Mutations in an antibody Fv modelled against a PTS sugar transporter subunit IIA

The target was PTS sugar transporter subunit IIA from Bacillota.

Target sequence: VVAPFDGTIVTLFPTTHALGLISDNGTELLIHIGIDTVQLEGEGFEAFVKQGDRVKKGQTLVTFDLEGIKKAGFSTQIPIVVTNTADYLDIL

Starting Fv, with heavy (HC) and light (LC) chains each numbered sequentially: VH: EVQLVESGGGLVQPGGSLRLSCAASGFTFPLYYIHWVRQAPGKGLEWVAYIWPIFGDTYYADSVKGRFTISADTSKNTAYLQMNSLRAEDTAVYYCARVNVVLLPVTWGADYWGQGTLVTVSS VL: DIQMTQSPSSLSASVGDRVTITCRASQSISDYLAWYQQKPGKAPKLLIYSASSLQSGVPSRFSGSRSGTDFTLTISSLQPEDFATYYCQQNYRPPYTFGQGTKVEIK

The two are predicted to dock like this:
């Protein structure tokens, strides 16, 4: 998973399966890697950033073991939600 | 104004079931974790489960896993705790609380709690 | 699971005293720790989040600190309204466990 824009890491979940970013122009994103992957408790995920870090477009944020997620029986879909209140509701 | 209101507590026999509700208002419900936390009479706080309504993520304490199911209805801004196979040790006041995991400033603390609902499991 | 060992289980203090409560995590949790105050018959109230950040509306006599896996809640000058039970909670990984609580009583 790479940064879609220049901005700041708002939150990086300790289990590394989810993170939030805010762009320099105020777009707020929430990225969730897989479905119910909190159950993996961080196994197969590696973070390259921490909460509060400045990031540039294309910078690597998190890597994950795609085959490991599949073998554990979880979906590999990656929902991305704009968390600004109005935009968030439009994307759901 | 942020509010959380629990309901559904009562007296139930061992092996019985109850469904608790946590009605939320005044915040963007799907973005927050909703925790259930219980407190047996005269005892400390025990974390029970959470749901993240926007993604459906859930996690349960070992003491309730397989017996309790947490869910949410985002159209009603309400979380639920379905409690099955109840035991005497499940007797407690049950609180729901919200946790900010994504919106600035991110706290991970439970900043708003409901008033609690009492569940009594007794024969 | 991450165990949170809180001490002391209770203490007696007078108004104006400096009170220190400690909480130890069984493994590293970074700064993912919250402190709560609970009065009888009431829901807990968030005091400190992220180990040391003061929640809005909480008096400045409350402070939190971390040294490794040891966390401290300090009340610099105890007030009558501060007699309550205090809990720590780790927010690092589920299950999001609480400490056992510390009851602060009038001496």

All structures and binding outcomes were computer predictions, not measurements.

The first variant combined HC Y33→E, LC S30→D and LC P94→L. HC Y33 had packed against target F13, LC P94 had grazed target V38, and LC S30 had no stable contact. Predicted affinity improved over the starting design, and this variant became the parent. HC E33 only brushed F13, and LC R93 lost a hydrogen bond to the target's E41 backbone, so the contacts did not explain the gain.

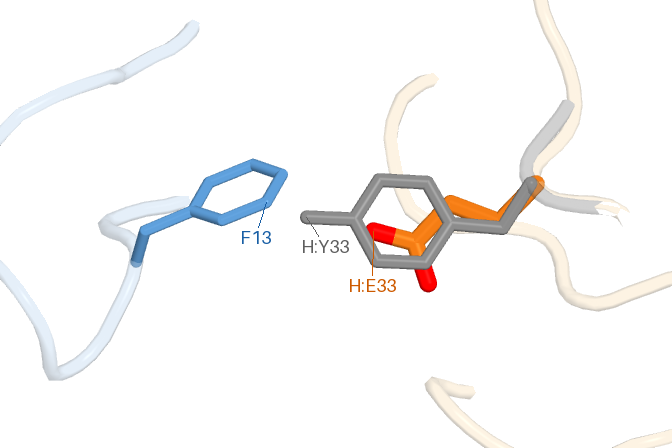
HC Y33→E beside target F13, with the old side chain gray, the new one orange and target residues blue. Only one of the repeated predictions is pictured each time, with dashes for its possible hydrogen bonds; the text goes by what most predictions agree on, which may be fewer bonds.

HC V102→L, LC R93→Y and LC L94→I replaced residues that rested on target L30, grazed E41 and grazed V38, respectively. This binder underperformed the parent in predicted binding. HC L102 additionally reached T83, while LC Y93 made no stable contact. Removing a positive charge near acidic E41 may have contributed.

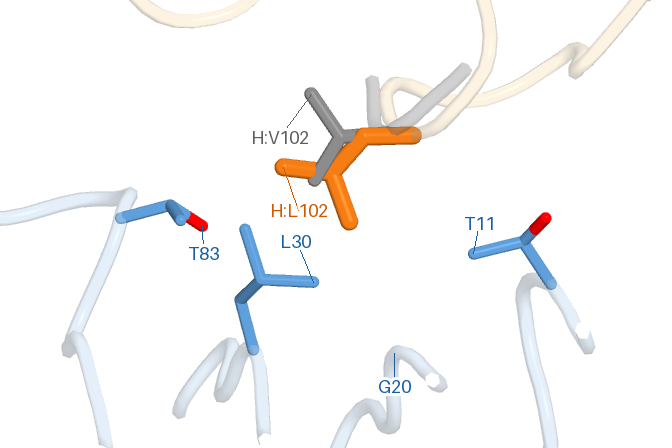
HC V102→L with target T11, G20, L30 and T83.

HC F55→N was paired with HC W108→Q. The phenylalanine had lain against target L30, H32, P79 and V81, and the tryptophan against F13 and P14. The pair was a large downgrade to predicted binding, and no reliable complex was obtained. Small polar amides were probably poor substitutes for rings on these mostly nonpolar surfaces.

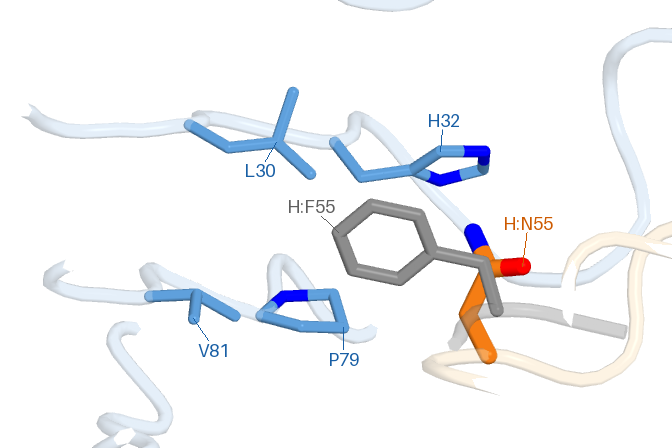
HC F55→N with target L30, H32, P79 and V81.

HC F55→N was then combined with HC E33→F, at a position that only brushed target F13. Modelled binding was severely impaired. HC F33 packed against F13 and HC N55 hydrogen-bonded to H32, but this apparently could not offset the lost packing against L30, P79 and V81.

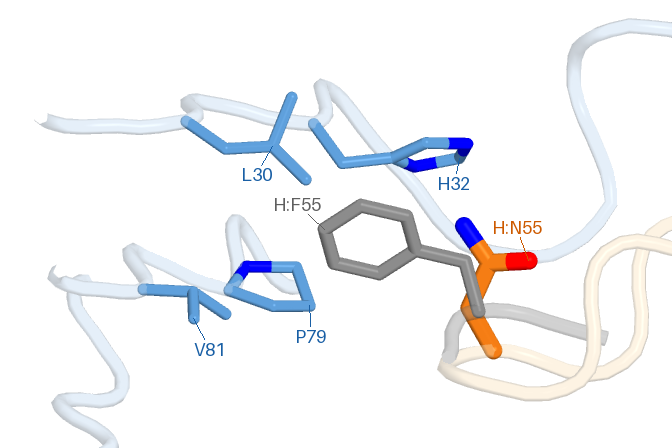
HC F55→N near target L30, H32, P79 and V81.

The next variant carried HC Y50→N, D57→G and Y59→F. HC Y50 had grazed target V38, and HC Y59 had hydrogen-bonded to E41. HC D57, though near acidic D36, had hydrogen-bonded to H17 and H32 and packed against V38. The mutations produced looser predicted binding. HC F59 still rested on E41, but all those hydrogen bonds disappeared, and losing the histidine pair was a plausible cause.

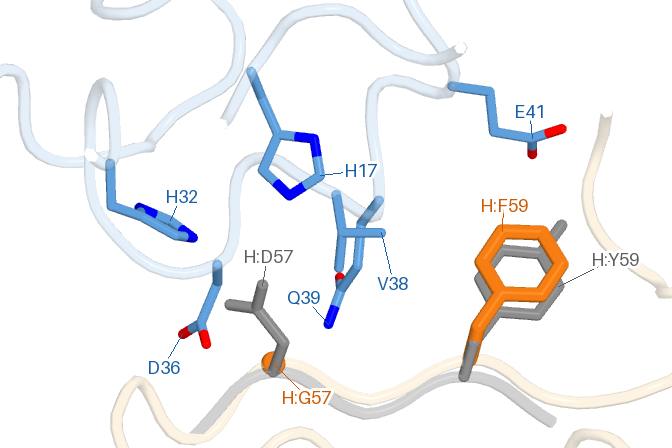
HC D57→G and Y59→F with target H17, H32, D36, V38 and E41.

HC Y50→M and I54→V altered a light contact with target V38 and packing against V81 and Y88, respectively. The binder was predicted to be about as potent as the parent, which was retained. HC M50 made no stable contact, HC V54 kept only V81, and HC D57 lost its bond to H17. The Y88 contact thus appeared dispensable.

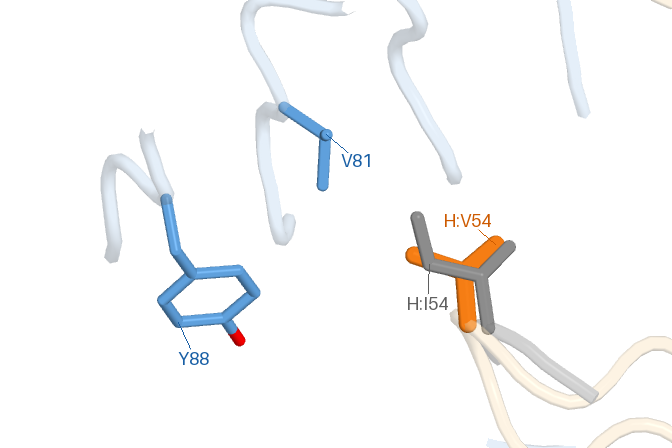
HC I54→V with target V81 and Y88.

HC Y59→I and LC L94→V replaced the tyrosine bonded to target E41 and the leucine grazing V38. In silico, affinity rose, and this variant became the parent. HC I59 packed against V38, while LC V94 had no stable contact. Nonpolar packing on V38 may have been worth more than the tyrosine's hydrogen bond.

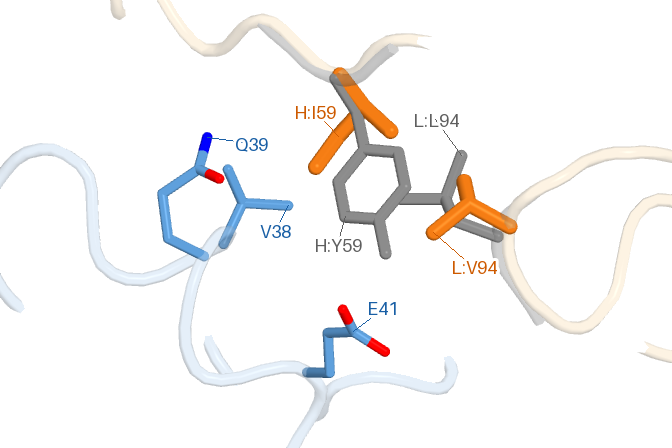
HC Y59→I and LC L94→V with target V38, Q39 and E41.

HC W52→H and L104→F changed residues that packed against target F13 and A18, and against V10, respectively. The resulting binder fell far short of the parent in modelled binding. HC H52 merely brushed L30, and HC F104 hardly reached V10. The smaller, more polar histidine probably could not cover the tryptophan's surface, although either mutation could have contributed.

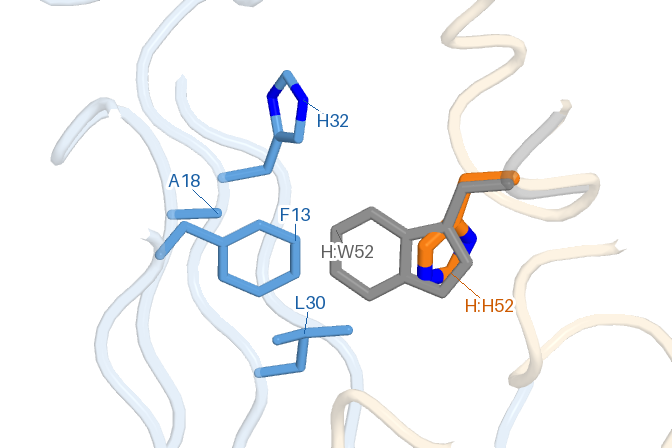
HC W52→H with target F13, A18, L30 and H32.

HC V106→I, at a residue resting on target T11, accompanied LC I29→V and V94→S, at positions without stable contacts. The set was roughly neutral for predicted binding and was not kept. HC I106 also reached V10, and HC W108 gained L12, but the extra packing seemed to add little.

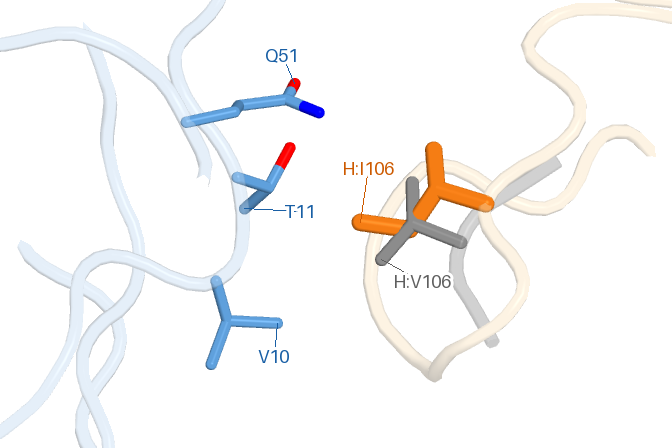
HC V106→I with target V10, T11 and Q51.

HC D57→Y and I59→M replaced the aspartate bonded to target H17 and H32 and the isoleucine lying on V38. Predicted binding was greatly weakened, and the model could not place the binder with confidence. A bulky tyrosine may have fitted poorly where a short carboxylate had engaged both histidines.

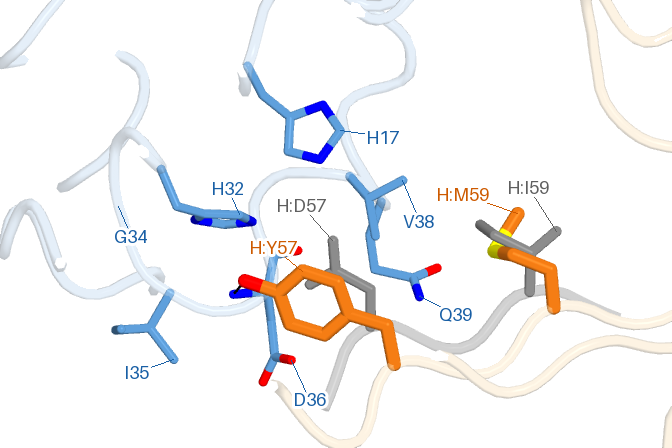
HC D57→Y and I59→M with target H17, H32, D36, V38 and Q39.

HC I54→V, HC I59→R and LC V94→S were introduced together. The isoleucines had packed against target V81 and Y88, and against V38, respectively, while the valine had no stable contact. The combination produced tighter predicted binding and became the parent. HC R59 kept the V38 packing, hydrogen-bonded to Q39 and formed a salt bridge with E41. It was the likeliest contributor, since the other mutations had each appeared in neutral variants.

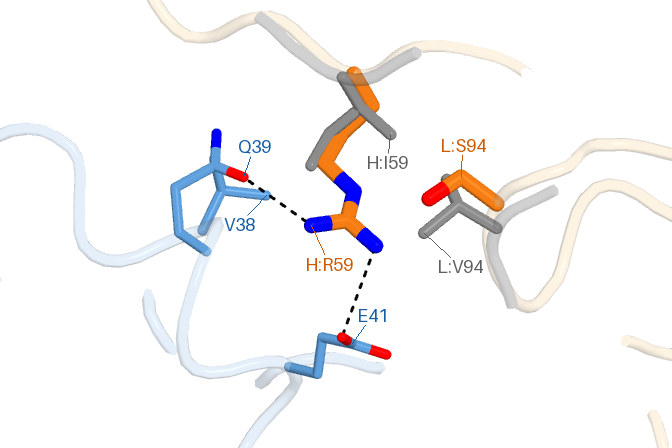
HC I59→R and LC V94→S with target V38, Q39 and E41.

HC R59→Y, L104→E and V106→P changed that arginine and the residues on target V10 and T11. The binder was predicted to be less potent than the parent. HC Y59 hydrogen-bonded to E41, and HC E104 and P106 both packed against V10. Losing the salt bridge and the V38 and Q39 contacts probably mattered, as may placing a charge against nonpolar V10.

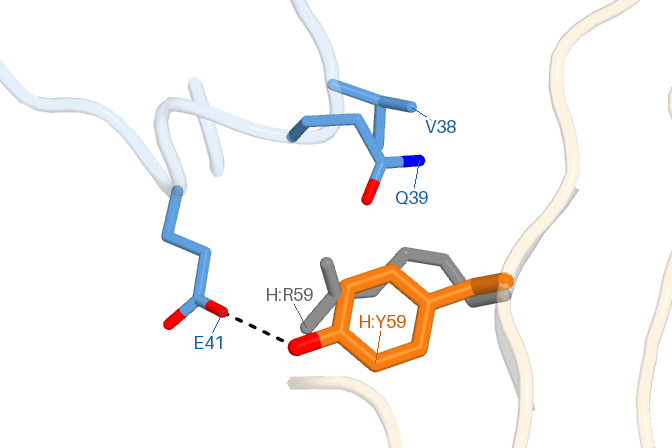
HC R59→Y with target V38, Q39 and E41.

HC F55→P and V101→R replaced the ring on the target's L30, H32, P79 and V81 patch and a valine that packed against F13 and bonded to T11 through its backbone. Computed affinity declined sharply. HC R101 preserved the valine's contacts, whereas HC P55 kept only H32. This implicated the uncovered patch, and proline may also have distorted CDR-H2.

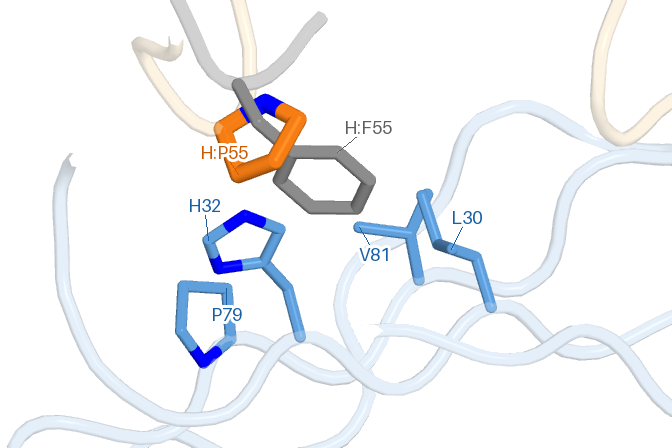
HC F55→P with target L30, H32, P79 and V81.

HC E33→K, R59→H and W108→I altered a slight contact with target F13, the V38, Q39 and E41 interactions, and packing on F13 and P14, respectively. This binder greatly underperformed the parent in the predictions and had no dependable pose. Histidine, shorter and mostly uncharged, was unlikely to keep the salt bridge, and isoleucine offered less surface than tryptophan.

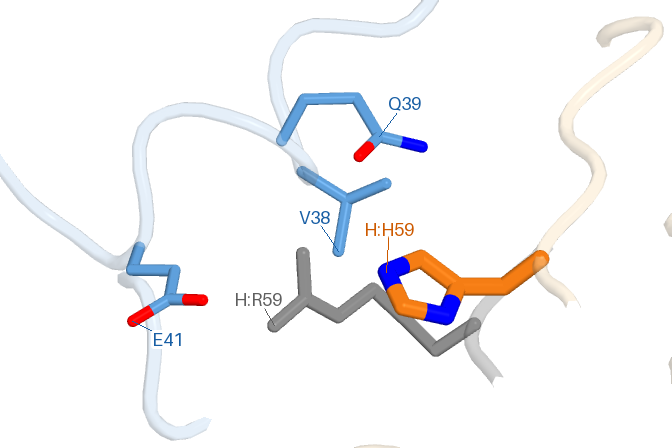
HC R59→H with target V38, Q39 and E41.

HC W52→Y, V54→L and F55→H changed neighbouring CDR-H2 residues that together covered target F13, A18, L30, H32, P79 and V81. They amounted to a major downgrade in predicted binding, leaving the pose uncertain. Aromatic character alone seemed insufficient, as both replacement rings were smaller and more polar.

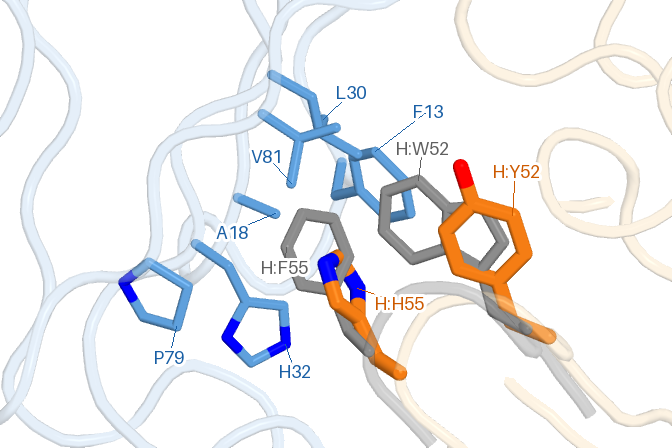
HC W52→Y and F55→H with target F13, A18, L30, H32, P79 and V81.

In CDR-H3, HC V102→F and L103→R replaced a valine on target L30 and a leucine that grazed E28 and T83. The pair improved modelled binding and was carried forward. HC F102 packed against L30 and T83, while HC R103 formed a salt bridge with E28 and a hydrogen bond to the T83 backbone. HC L102 had reached the same residues in a weaker variant, which hinted at the arginine without isolating it.

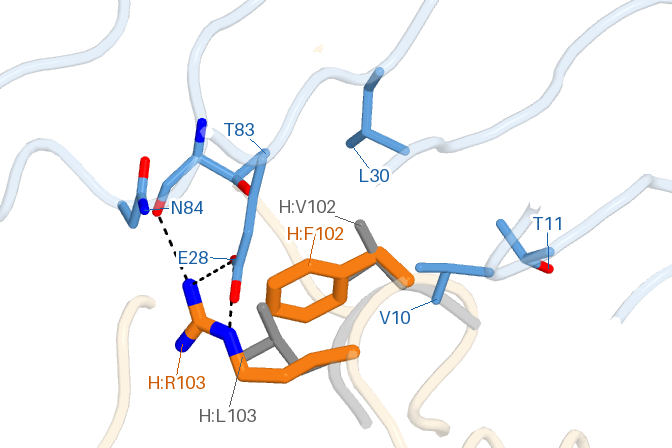
HC V102→F and L103→R with target V10, T11, E28, L30, T83 and N84.

HC D57→L, R103→W and W108→S replaced the partners of target H17 and H32, of E28 and T83, and of L12, F13 and P14, respectively. They produced far looser predicted binding, with no trustworthy pose. Removing both charged anchors and a broad ring probably cost too much, though their shares could not be separated.

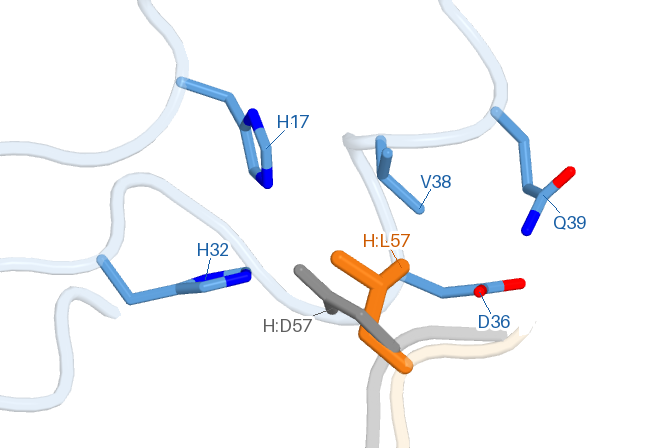
HC D57→L, laid onto the earlier design's pose, with target H17, H32, D36, V38 and Q39.

HC L31→I and F55→L changed the residue on target T83 and the ring on L30, H32, P79 and V81. The binder was predicted to be much less potent than the parent. HC I31 kept T83, but HC L55 lost L30 and V81, suggesting that the patch needed the ring's breadth as well as its hydrophobicity.

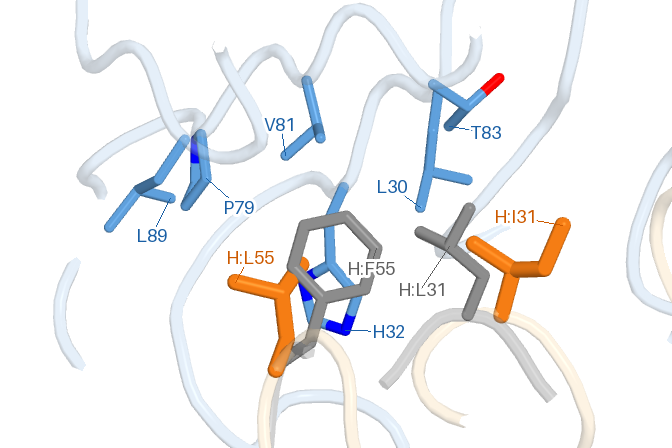
HC L31→I and F55→L with target L30, H32, P79, V81, T83 and L89.

The best design overall was the parent established by HC V102→F and L103→R, which also carried HC Y33→E, I54→V and Y59→R and LC S30→D and P94→S. It had a confidently modelled interface and far better predicted binding than the starting Fv.

Final sequence: VH: EVQLVESGGGLVQPGGSLRLSCAASGFTFPLYEIHWVRQAPGKGLEWVAYIWPVFGDTRYADSVKGRFTISADTSKNTAYLQMNSLRAEDTAVYYCARVNVFRLPVTWGADYWGQGTLVTVSS VL: DIQMTQSPSSLSASVGDRVTITCRASQSIDDYLAWYQQKPGKAPKLLIYSASSLQSGVPSRFSGSRSGTDFTLTISSLQPEDFATYYCQQNYRSPYTFGQGTKVEIK

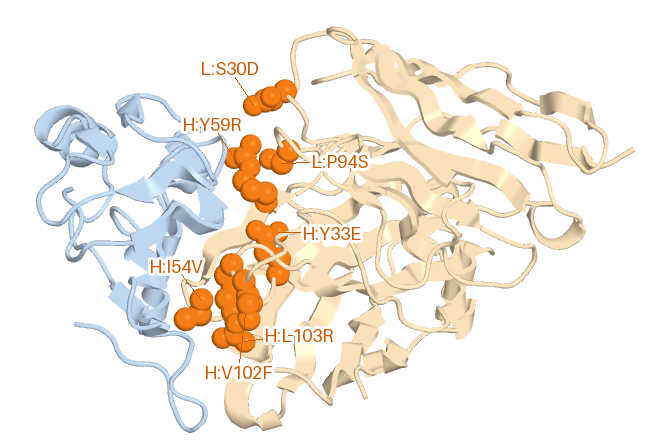
The final complex, with the target pale blue, the binder pale orange and side chains differing from the start as orange spheres.

Overall, the predictions favored large hydrophobic rings on the target's nonpolar surfaces: HC F55 over L30, H32, P79 and V81, HC W52 over F13, A18 and L30, and HC W108 over L12, F13 and P14. They also favored a short acid at HC 57 for target H17 and H32, and arginines at HC 59 and 103 to reach target E41 and E28. HC 54, HC 106 and LC 94 tolerated some variation. Although mutations were always tested in combination, the predictions argued against smaller or more polar replacements for the rings, above all HC F55, and against giving up HC D57 or either arginine.